# Designing a minibinder for a MerR family regulator

The target is a MerR family transcriptional regulator, or possibly one domain of it. Its binding site is mostly helical, with a short loop, and has hydrophobic side chains bordered by polar and charged ones.

Target sequence: MMTYQYQLTCISESEQNRVSLSDLEEAAELCDLHPEMIEEFLRGRLVHAFKNKQGNIYFDSSGVSRLRHIAYLREHEQIKFRTIRYITSLLDSLEAREKELHELRERLR

Starting binder, 74 residues: DDFEFDLLYAAAVWSYQLVRYGQPDLARRLLEELARVRPPSPERLAALRRIGRAVAEEARRRGQPPLRFPFEAR

Predicted starting complex, target first:
């Protein structure tokens, strides 16, 4: 029921059909997670997801991998959400900087 | 009080998974970002060093570049 702002990318129906995405139930099965746990991870802004016009939530393969790492930390190491959020925030920042550097290197060779 | 330990411990576990899944550069960068974290108590550092050695050994076994864990023993 929550609107997920910063961590969601909106997609059109035609883009949805061209990109391999997992819906919430498929992601839950792939990660061996209860769907309510995935909702908690989204609410905590721990993972990026996609949203179509109808408000349905989807994950790409990178998102499913992120969910699996978060679930491992929660279920097997009992790491708190606060700590996981700090780490995912760092990883997002590192990935953004790497993308920026890659684009600069392509221009400069 | 123990946030720094929890953070470093979780980062080590995440880095181990990154090494195992073929992402050693991301593991290295994550650990480098955490070198600025205030060191936890000496008692906590012993546990972190054991995990850090396991992460570094796994990277070595896979032929990946060496990883440096923050606050290594002297």
């Amino acid at each position: 029921m929550m609107t997920y702002q910063y961590q969601l990318t909106c997609i059109s129906e035609s883009e949805q059909n061209r990109v391999s995405l997992s819906d919430l139930e498929e992601a839950a099965e792939l990660c061996d997670l209860h769907p309510e746990m995935i909702e908690e991870f989204l609410r905590g802004r721990l993972v990026h997801a996609f949203k179509n016009k109808q408000g349905n939530i989807y994950f790409d393969s990178s998102g499913v991998s992120r969910l699996r790492h978060i679930a491992y930390l929660r279920e097997h190491e009992q790491i708190k959400f606060r700590t996981i959020r700090y780490i995912t925030s760092l990883l997002d920042s590192l990935e953004a900087r790497e993308k920026e550097l890659h684009e600069l290197r392509e221009r400069l060779r | 009080d123990d946030f720094e330990f929890d953070l470093l411990y979780a980062a080590a576990v995440w880095s181990y998974q990154l090494v195992r899944y073929g992402q050693p550069d991301l593991a290295r960068r994550l650990l480098e970002e955490l070198a600025r974290v205030r060191p936890p108590s000496p008692e906590r550092l012993a546990a972190l060093r054991r995990i850090g050695r396991a992460v570094a050994e796994e990277a070595r076994r896979r032929g990946q570049p060496p990883l440096r864990f923050p606050f290594e023993a002297r």

All structures and binding effects described here are computed, and none is measured. Each mutant is built on the best design so far and compared with it. Binder residues discussed are numbered below 50, and target residues above 60.

## Mutant 1

What happens with Y9F+A10K+L30I, spread over the binder's first two helices?

Result: The mutant is predicted to destabilize the complex greatly, and no reliable binding pose emerges. Y9F removes the hydroxyl from a tyrosine that hydrogen-bonds to target E77. A10K puts a charge beside target I79, and L30I reshapes a side chain resting against I87, L90 and L91. Any of these could be responsible.

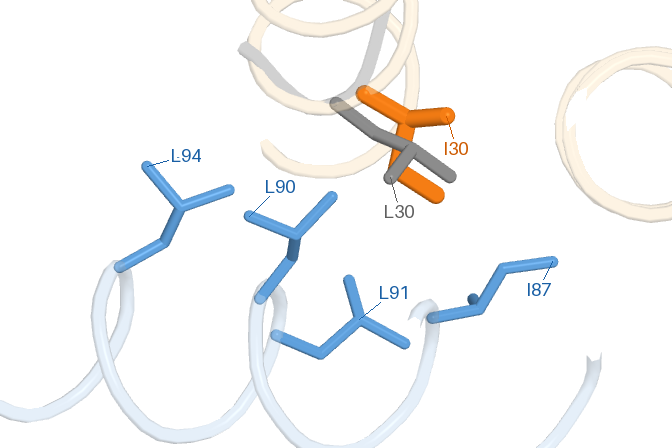
Binder L30I, overlaid on the earlier pose near target I87, L90, L91 and L94, with the old side chain gray, the new one orange and target residues blue. Each close-up shows one of several predicted models, with close polar atoms joined by dashes; the text counts only contacts that most of the models share.

## Mutant 2

How does L7A+W14K+L26E, also in helices 1 and 2, affect binding?

Result: It is computed to be highly unfavorable, with no dependable pose. Binder L7 normally meets target T83, Y86 and I87, while L26 meets L91 and L94. W14 fills a pocket lined by target R66, H69, I70, L73, I87, T88 and L91. Shrinking one hydrophobic residue and charging the others probably undermines this largely nonpolar interface.

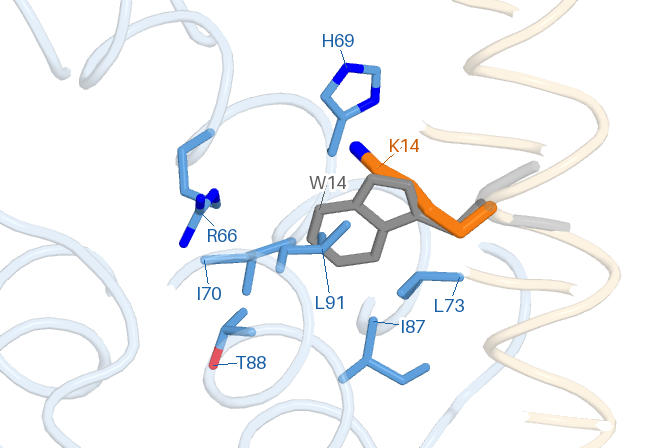
W14K overlaid on the earlier pose, among target H69, I70, L73, I87 and L91.

## Mutant 3

What is the effect of F3M+W14R in helix 1, together with R29A in helix 2?

Result: A large destabilization is predicted, and the binder's placement is uncertain. F3M removes a ring lying against target R82 and Y86, R29A removes a salt bridge to E98, and W14R brings charge into the tryptophan's pocket. Their separate costs are unknown.

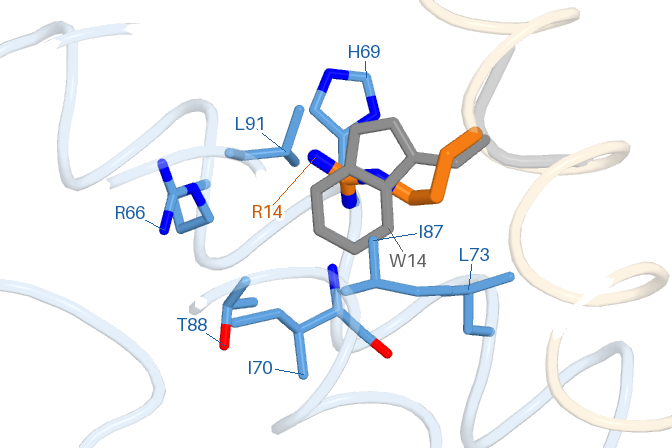
W14R overlaid on the earlier pose, with target R66, H69, L73, I87 and L91.

## Mutant 4

What does A10R, in helix 1, do by itself?

Result: This substitution is computed to be strongly unfavorable and leaves no trustworthy pose. Binder A10 sits against target I79. There is probably too little room for a long, charged side chain, which would also fit the outcome of the mutant containing A10K.

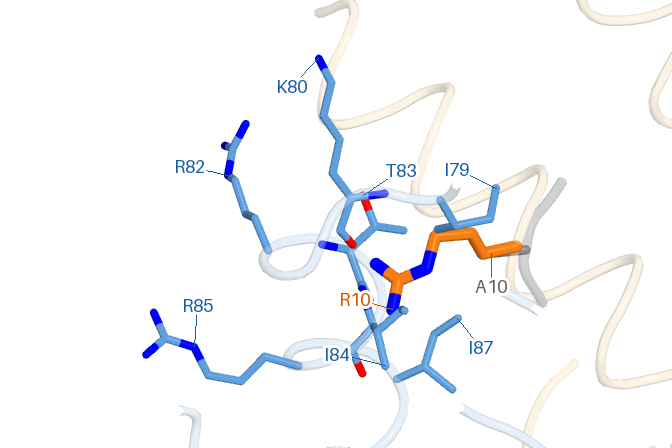
A10R overlaid on the earlier pose, near target I79, T83, I84 and I87.

## Mutant 5

How does the complex respond to Y9R, also in helix 1?

Result: Y9R is predicted to stabilize the complex greatly, making this the best design so far. The tyrosine hydrogen-bonded to target E77 and touched I79. Arginine keeps the I79 contact, forms a salt bridge with E77 and hydrogen-bonds to its backbone. Matching the acid with a positive charge probably explains the gain. Elsewhere, binder V13 reaches E77 and R38 reaches Y86, although R36 comes near the similarly charged target R97.

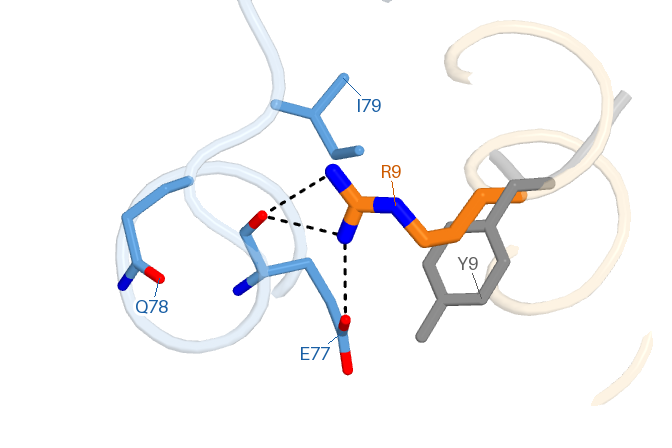
Y9R beside target E77, Q78 and I79.

## Mutant 6

What follows from adding D2P+D6E+L18F along helix 1?

Result: The combination is computed to be unfavorable. Position 2 has no stable target contact either way. Binder D6 only grazed target I79 and T83, whereas the longer E6 forms a salt bridge with K80 and a hydrogen bond to T83. However, F18 leaves target H69 for L91, while binder L26 loses L91 and L30 loses L90. This disruption may outweigh the new polar bonds.

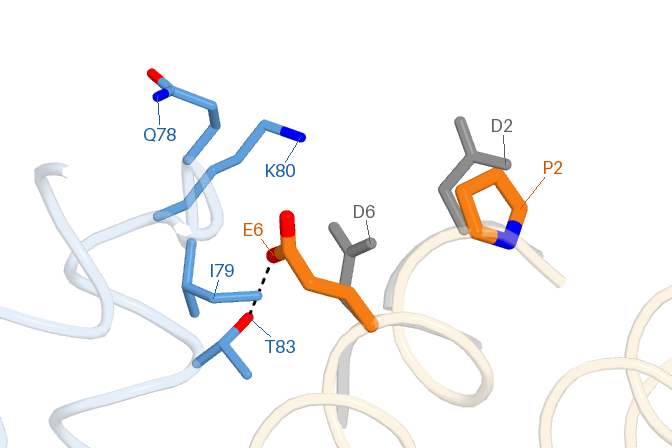
D6E and D2P, shown with target Q78, I79, K80 and T83.

## Mutant 7

What does L30M do in helix 2?

Result: It is predicted to destabilize the complex. Binder L30 nestles against target I87, L90 and L91, and methionine retains only L91. Leucine's branched tip seems to fit this hydrophobic patch better than a slender, flexible chain.

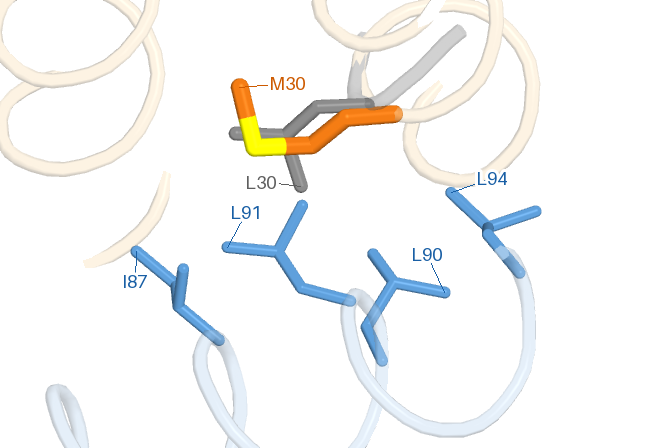
L30M facing target I87, L90, L91 and L94.

## Mutant 8

How does R9A in helix 1 fare alongside L26F+E33Q in helix 2?

Result: The computed effect is very unfavorable, and no pose can be trusted. R9A gives up the salt bridge to target E77, E33Q gives up another to R97, and L26F adds bulk beside L91. Losing the charge pairs is a plausible cause, though the substitutions cannot be separated.

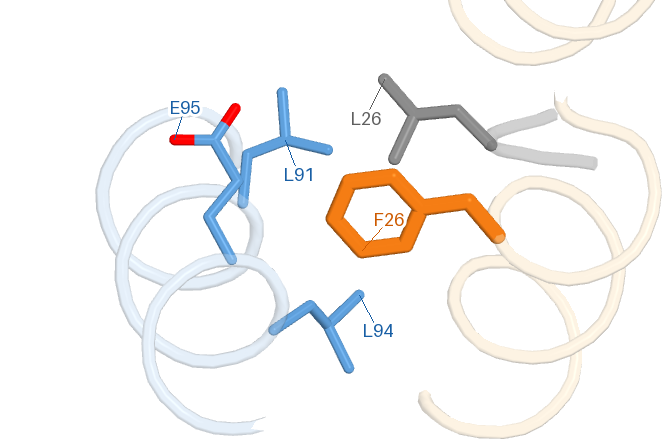
L26F with target L91, L94 and E95.

## Mutant 9

What is the outcome of D6E+Y21D in helix 1, plus A47T in helix 3?

Result: This mutant is predicted to stabilize the complex and becomes the best design so far, retaining Y9R. Binder E6 again reaches target K80 with a salt bridge and T83 with a hydrogen bond. Y21 simply leaned on target H69, but D21 hydrogen-bonds to it and forms a salt bridge with R68. Position 47 makes no lasting target contact. Both acids appear to complement positive charges on the target, but neither can be credited alone.

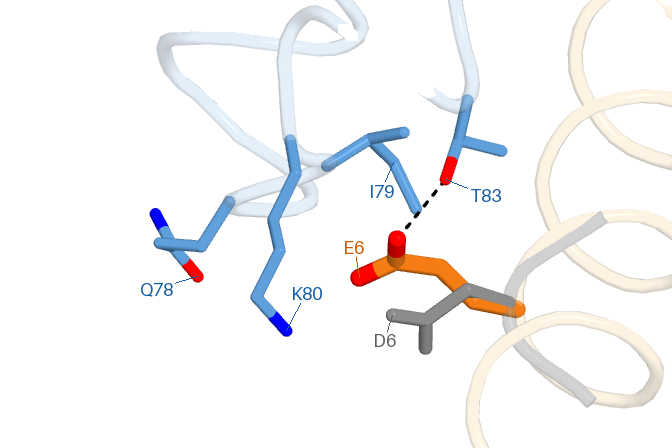
D6E beside target I79, K80 and T83.

## Mutant 10

What happens when W14T is introduced in helix 1?

Result: The substitution is computed to be unfavorable. Of all the tryptophan's partners, threonine touches only target I87, probably leaving much of the pocket empty. The salt bridges from binder E6 to K80 and from D21 to R68 also disappear.

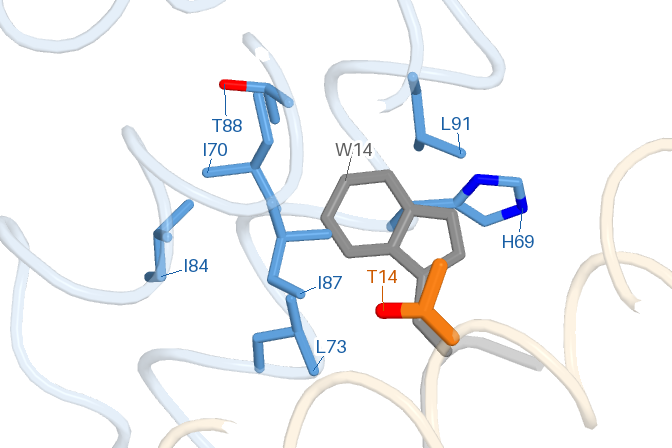
W14T among target H69, I70, L73, I87, T88 and L91.

## Mutant 11

What does L18F, in helix 1, do on its own?

Result: L18F is predicted to destabilize the complex. As in mutant 6, the ring trades target H69 for L91, binder L26 loses L91, and L30 loses L90. Phenylalanine seems to crowd helix 2 away from its partners, which may account for that earlier outcome too.

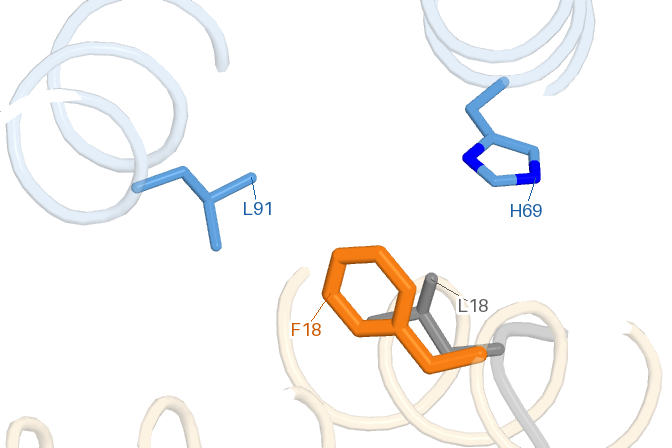
L18F with target H69 and L91.

## Mutant 12

How do E6Q+W14L in helix 1 and E33D in helix 2 affect the complex?

Result: Together they are computed to be highly unfavorable. Neutral Q6 hydrogen-bonds to the backbone of target K80 but cannot keep the salt bridge. L14 reaches only H69, I87 and L91 in the pocket. The shorter D33 loses its salt bridge to R97 and merely brushes L90 and L94. These losses probably add up.

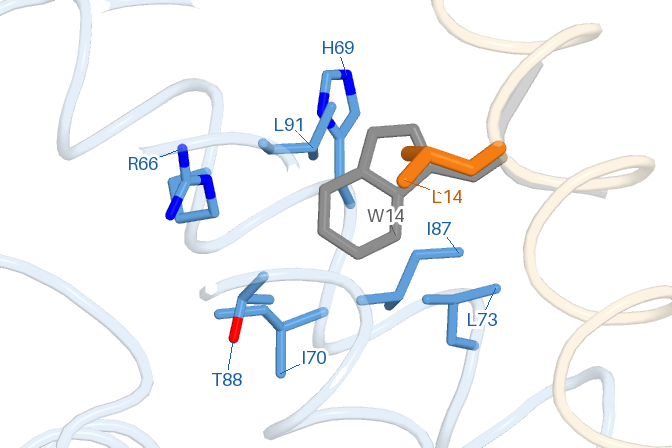
W14L among target H69, I70, L73, I87 and L91.

## Mutant 13

What is the effect of W14F, which exchanges one aromatic residue for another?

Result: Destabilization is predicted. Phenylalanine keeps target H69, L73, I87 and L91 but loses R66, I70 and T88, and binder D21 loses its salt bridge to R68. Aromatic character alone seems insufficient, as the pocket apparently needs tryptophan's larger double ring.

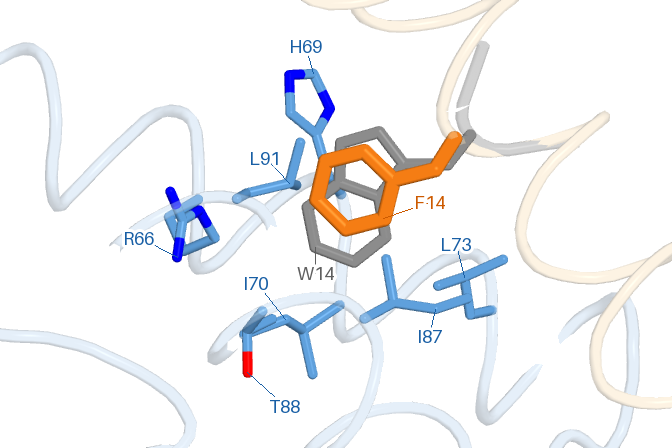
W14F with target R66, H69, I70, L73, I87, T88 and L91.

## Mutant 14

How does Q17L, in helix 1, fare?

Result: It is computed to be roughly neutral and is not carried forward. Binder Q17 touches target Y72, and leucine touches both Y72 and H69. Binder W14 gains a hydrogen bond to H69, but the salt bridge between D21 and R68 is lost. The gains and losses may cancel.

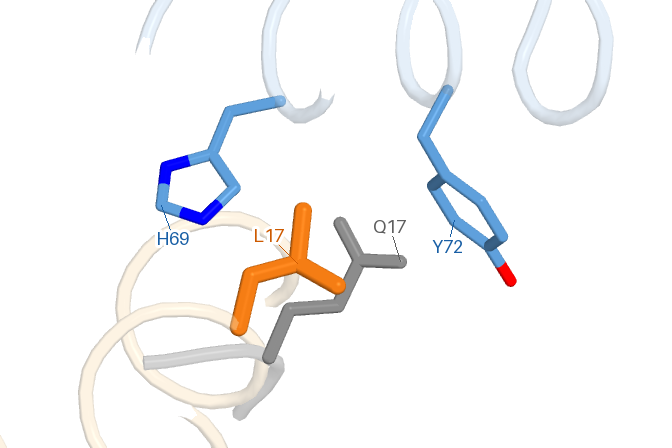
Q17L beside target H69 and Y72.

## Mutant 15

What comes of F3I+W14I in helix 1, with R38M in a loop?

Result: The set is predicted to destabilize the complex. Binder I3 keeps target R82 but loses T83 and Y86. M38 drops the arginine's hydrogen bond to Y86 and finds no regular partner. I14 reaches only H69, L73 and I87. An underfilled pocket and poorer coverage of Y86 may both contribute.

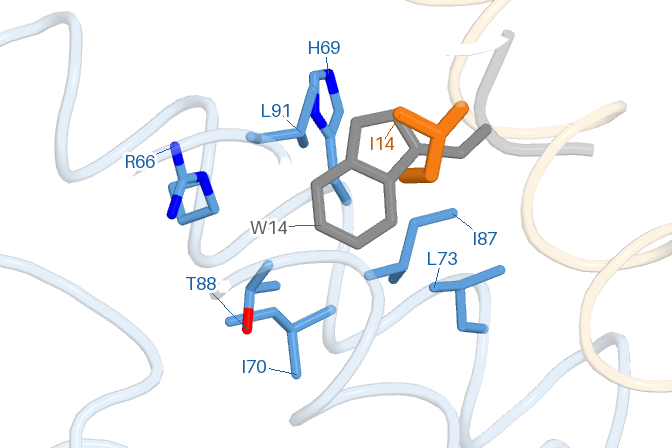
W14I among target H69, I70, L73, I87 and L91.

## Mutant 16

What happens with E6L+A11L in helix 1 and R29V in helix 2?

Result: This mutant is computed to be strongly unfavorable, with no convincing pose. Binder L6 and V29 cannot maintain the salt bridges to target K80 and E98. A11L enlarges a residue that only skimmed I87. Lost charge pairing, crowding or both could be responsible.

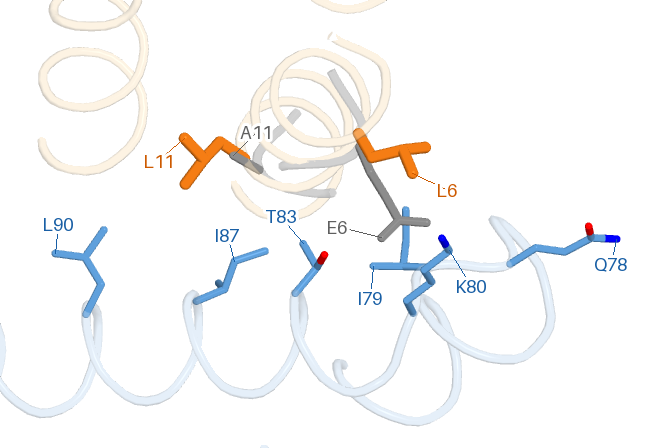
E6L and A11L near target I79, K80, T83, I87 and L90.

## Mutant 17

How does the complex respond to A11L+D21M in helix 1, plus L30I in helix 2?

Result: A large destabilization is predicted. Binder L11 now rests against target I87, while I30 loses I87 and L90, keeping only L91. M21 touches S65 and H69 but gives up the salt bridge to R68 and the hydrogen bond to H69. The new nonpolar contacts seem a poor exchange, although no single cause is isolated.

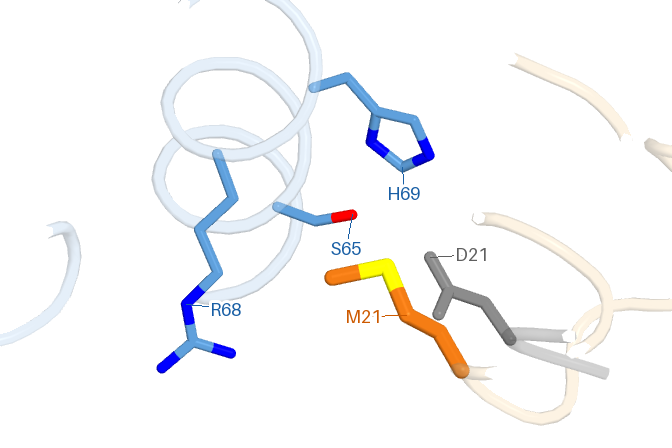
D21M with target S65, R68 and H69.

## Mutant 18

What do E6N+Q17E+D21Q do along helix 1?

Result: Their combined effect is computed to be unfavorable. Binder N6 loses target K80 and makes only glancing contact with I79 and T83. E17 shifts from Y72 to H69, and Q21 hydrogen-bonds to S65 instead of engaging R68 and H69. Neutral amides appear to be poor replacements for the acids at positions 6 and 21.

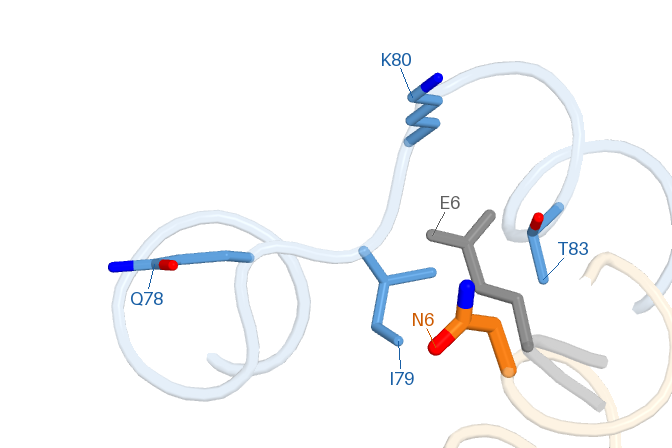
E6N near target I79, K80 and T83.

## The best design overall

Mutant 9 is the best design, carrying D6E+Y9R+Y21D+A47T relative to the start. It is predicted to form a far more stable complex than the starting binder, and its interface is modelled with confidence.

Final sequence: DDFEFELLRAAAVWSYQLVRDGQPDLARRLLEELARVRPPSPERLATLRRIGRAVAEEARRRGQPPLRFPFEAR

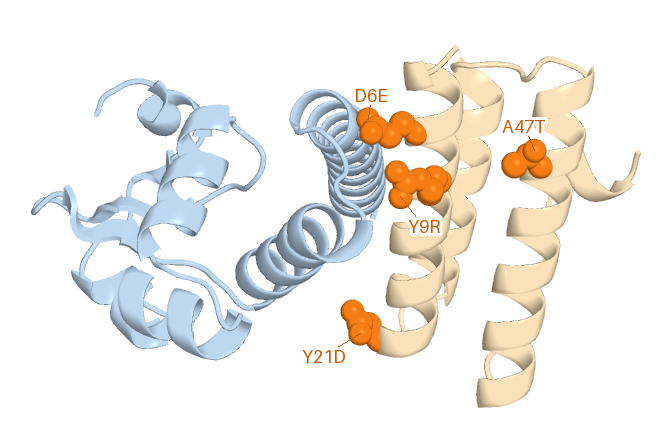
The whole final complex, with the target pale blue, the binder pale orange and the side chains that differ from the start as orange spheres.

## What this target wants from a binder

The predictions favor a closely fitted hydrophobic core. Binder position 14 does best with tryptophan, filling the pocket around target H69, I70, L73, I87 and L91. Leucine suits position 30, against I87, L90 and L91, and position 18, against H69. Alanine suits the apparently tight space at position 10, beside I79. Binder F3, L7 and L26 extend the nonpolar surface, though they were changed only in combinations.

Around this core, the predictions favor complementary charges. The clearest case is binder R9 opposite target E77. Binder E6 opposite K80 and D21 opposite R68 are supported as part of a group, and R29 with E98 and E33 with R97 are also present in the best design. Position 17 tolerates either glutamine or leucine.

The predictions argue against smaller or charged residues at position 14, long charged ones at 10, phenylalanine at 18 and methionine at 30. They also disfavor combinations that trade the surrounding salt bridges for neutral side chains.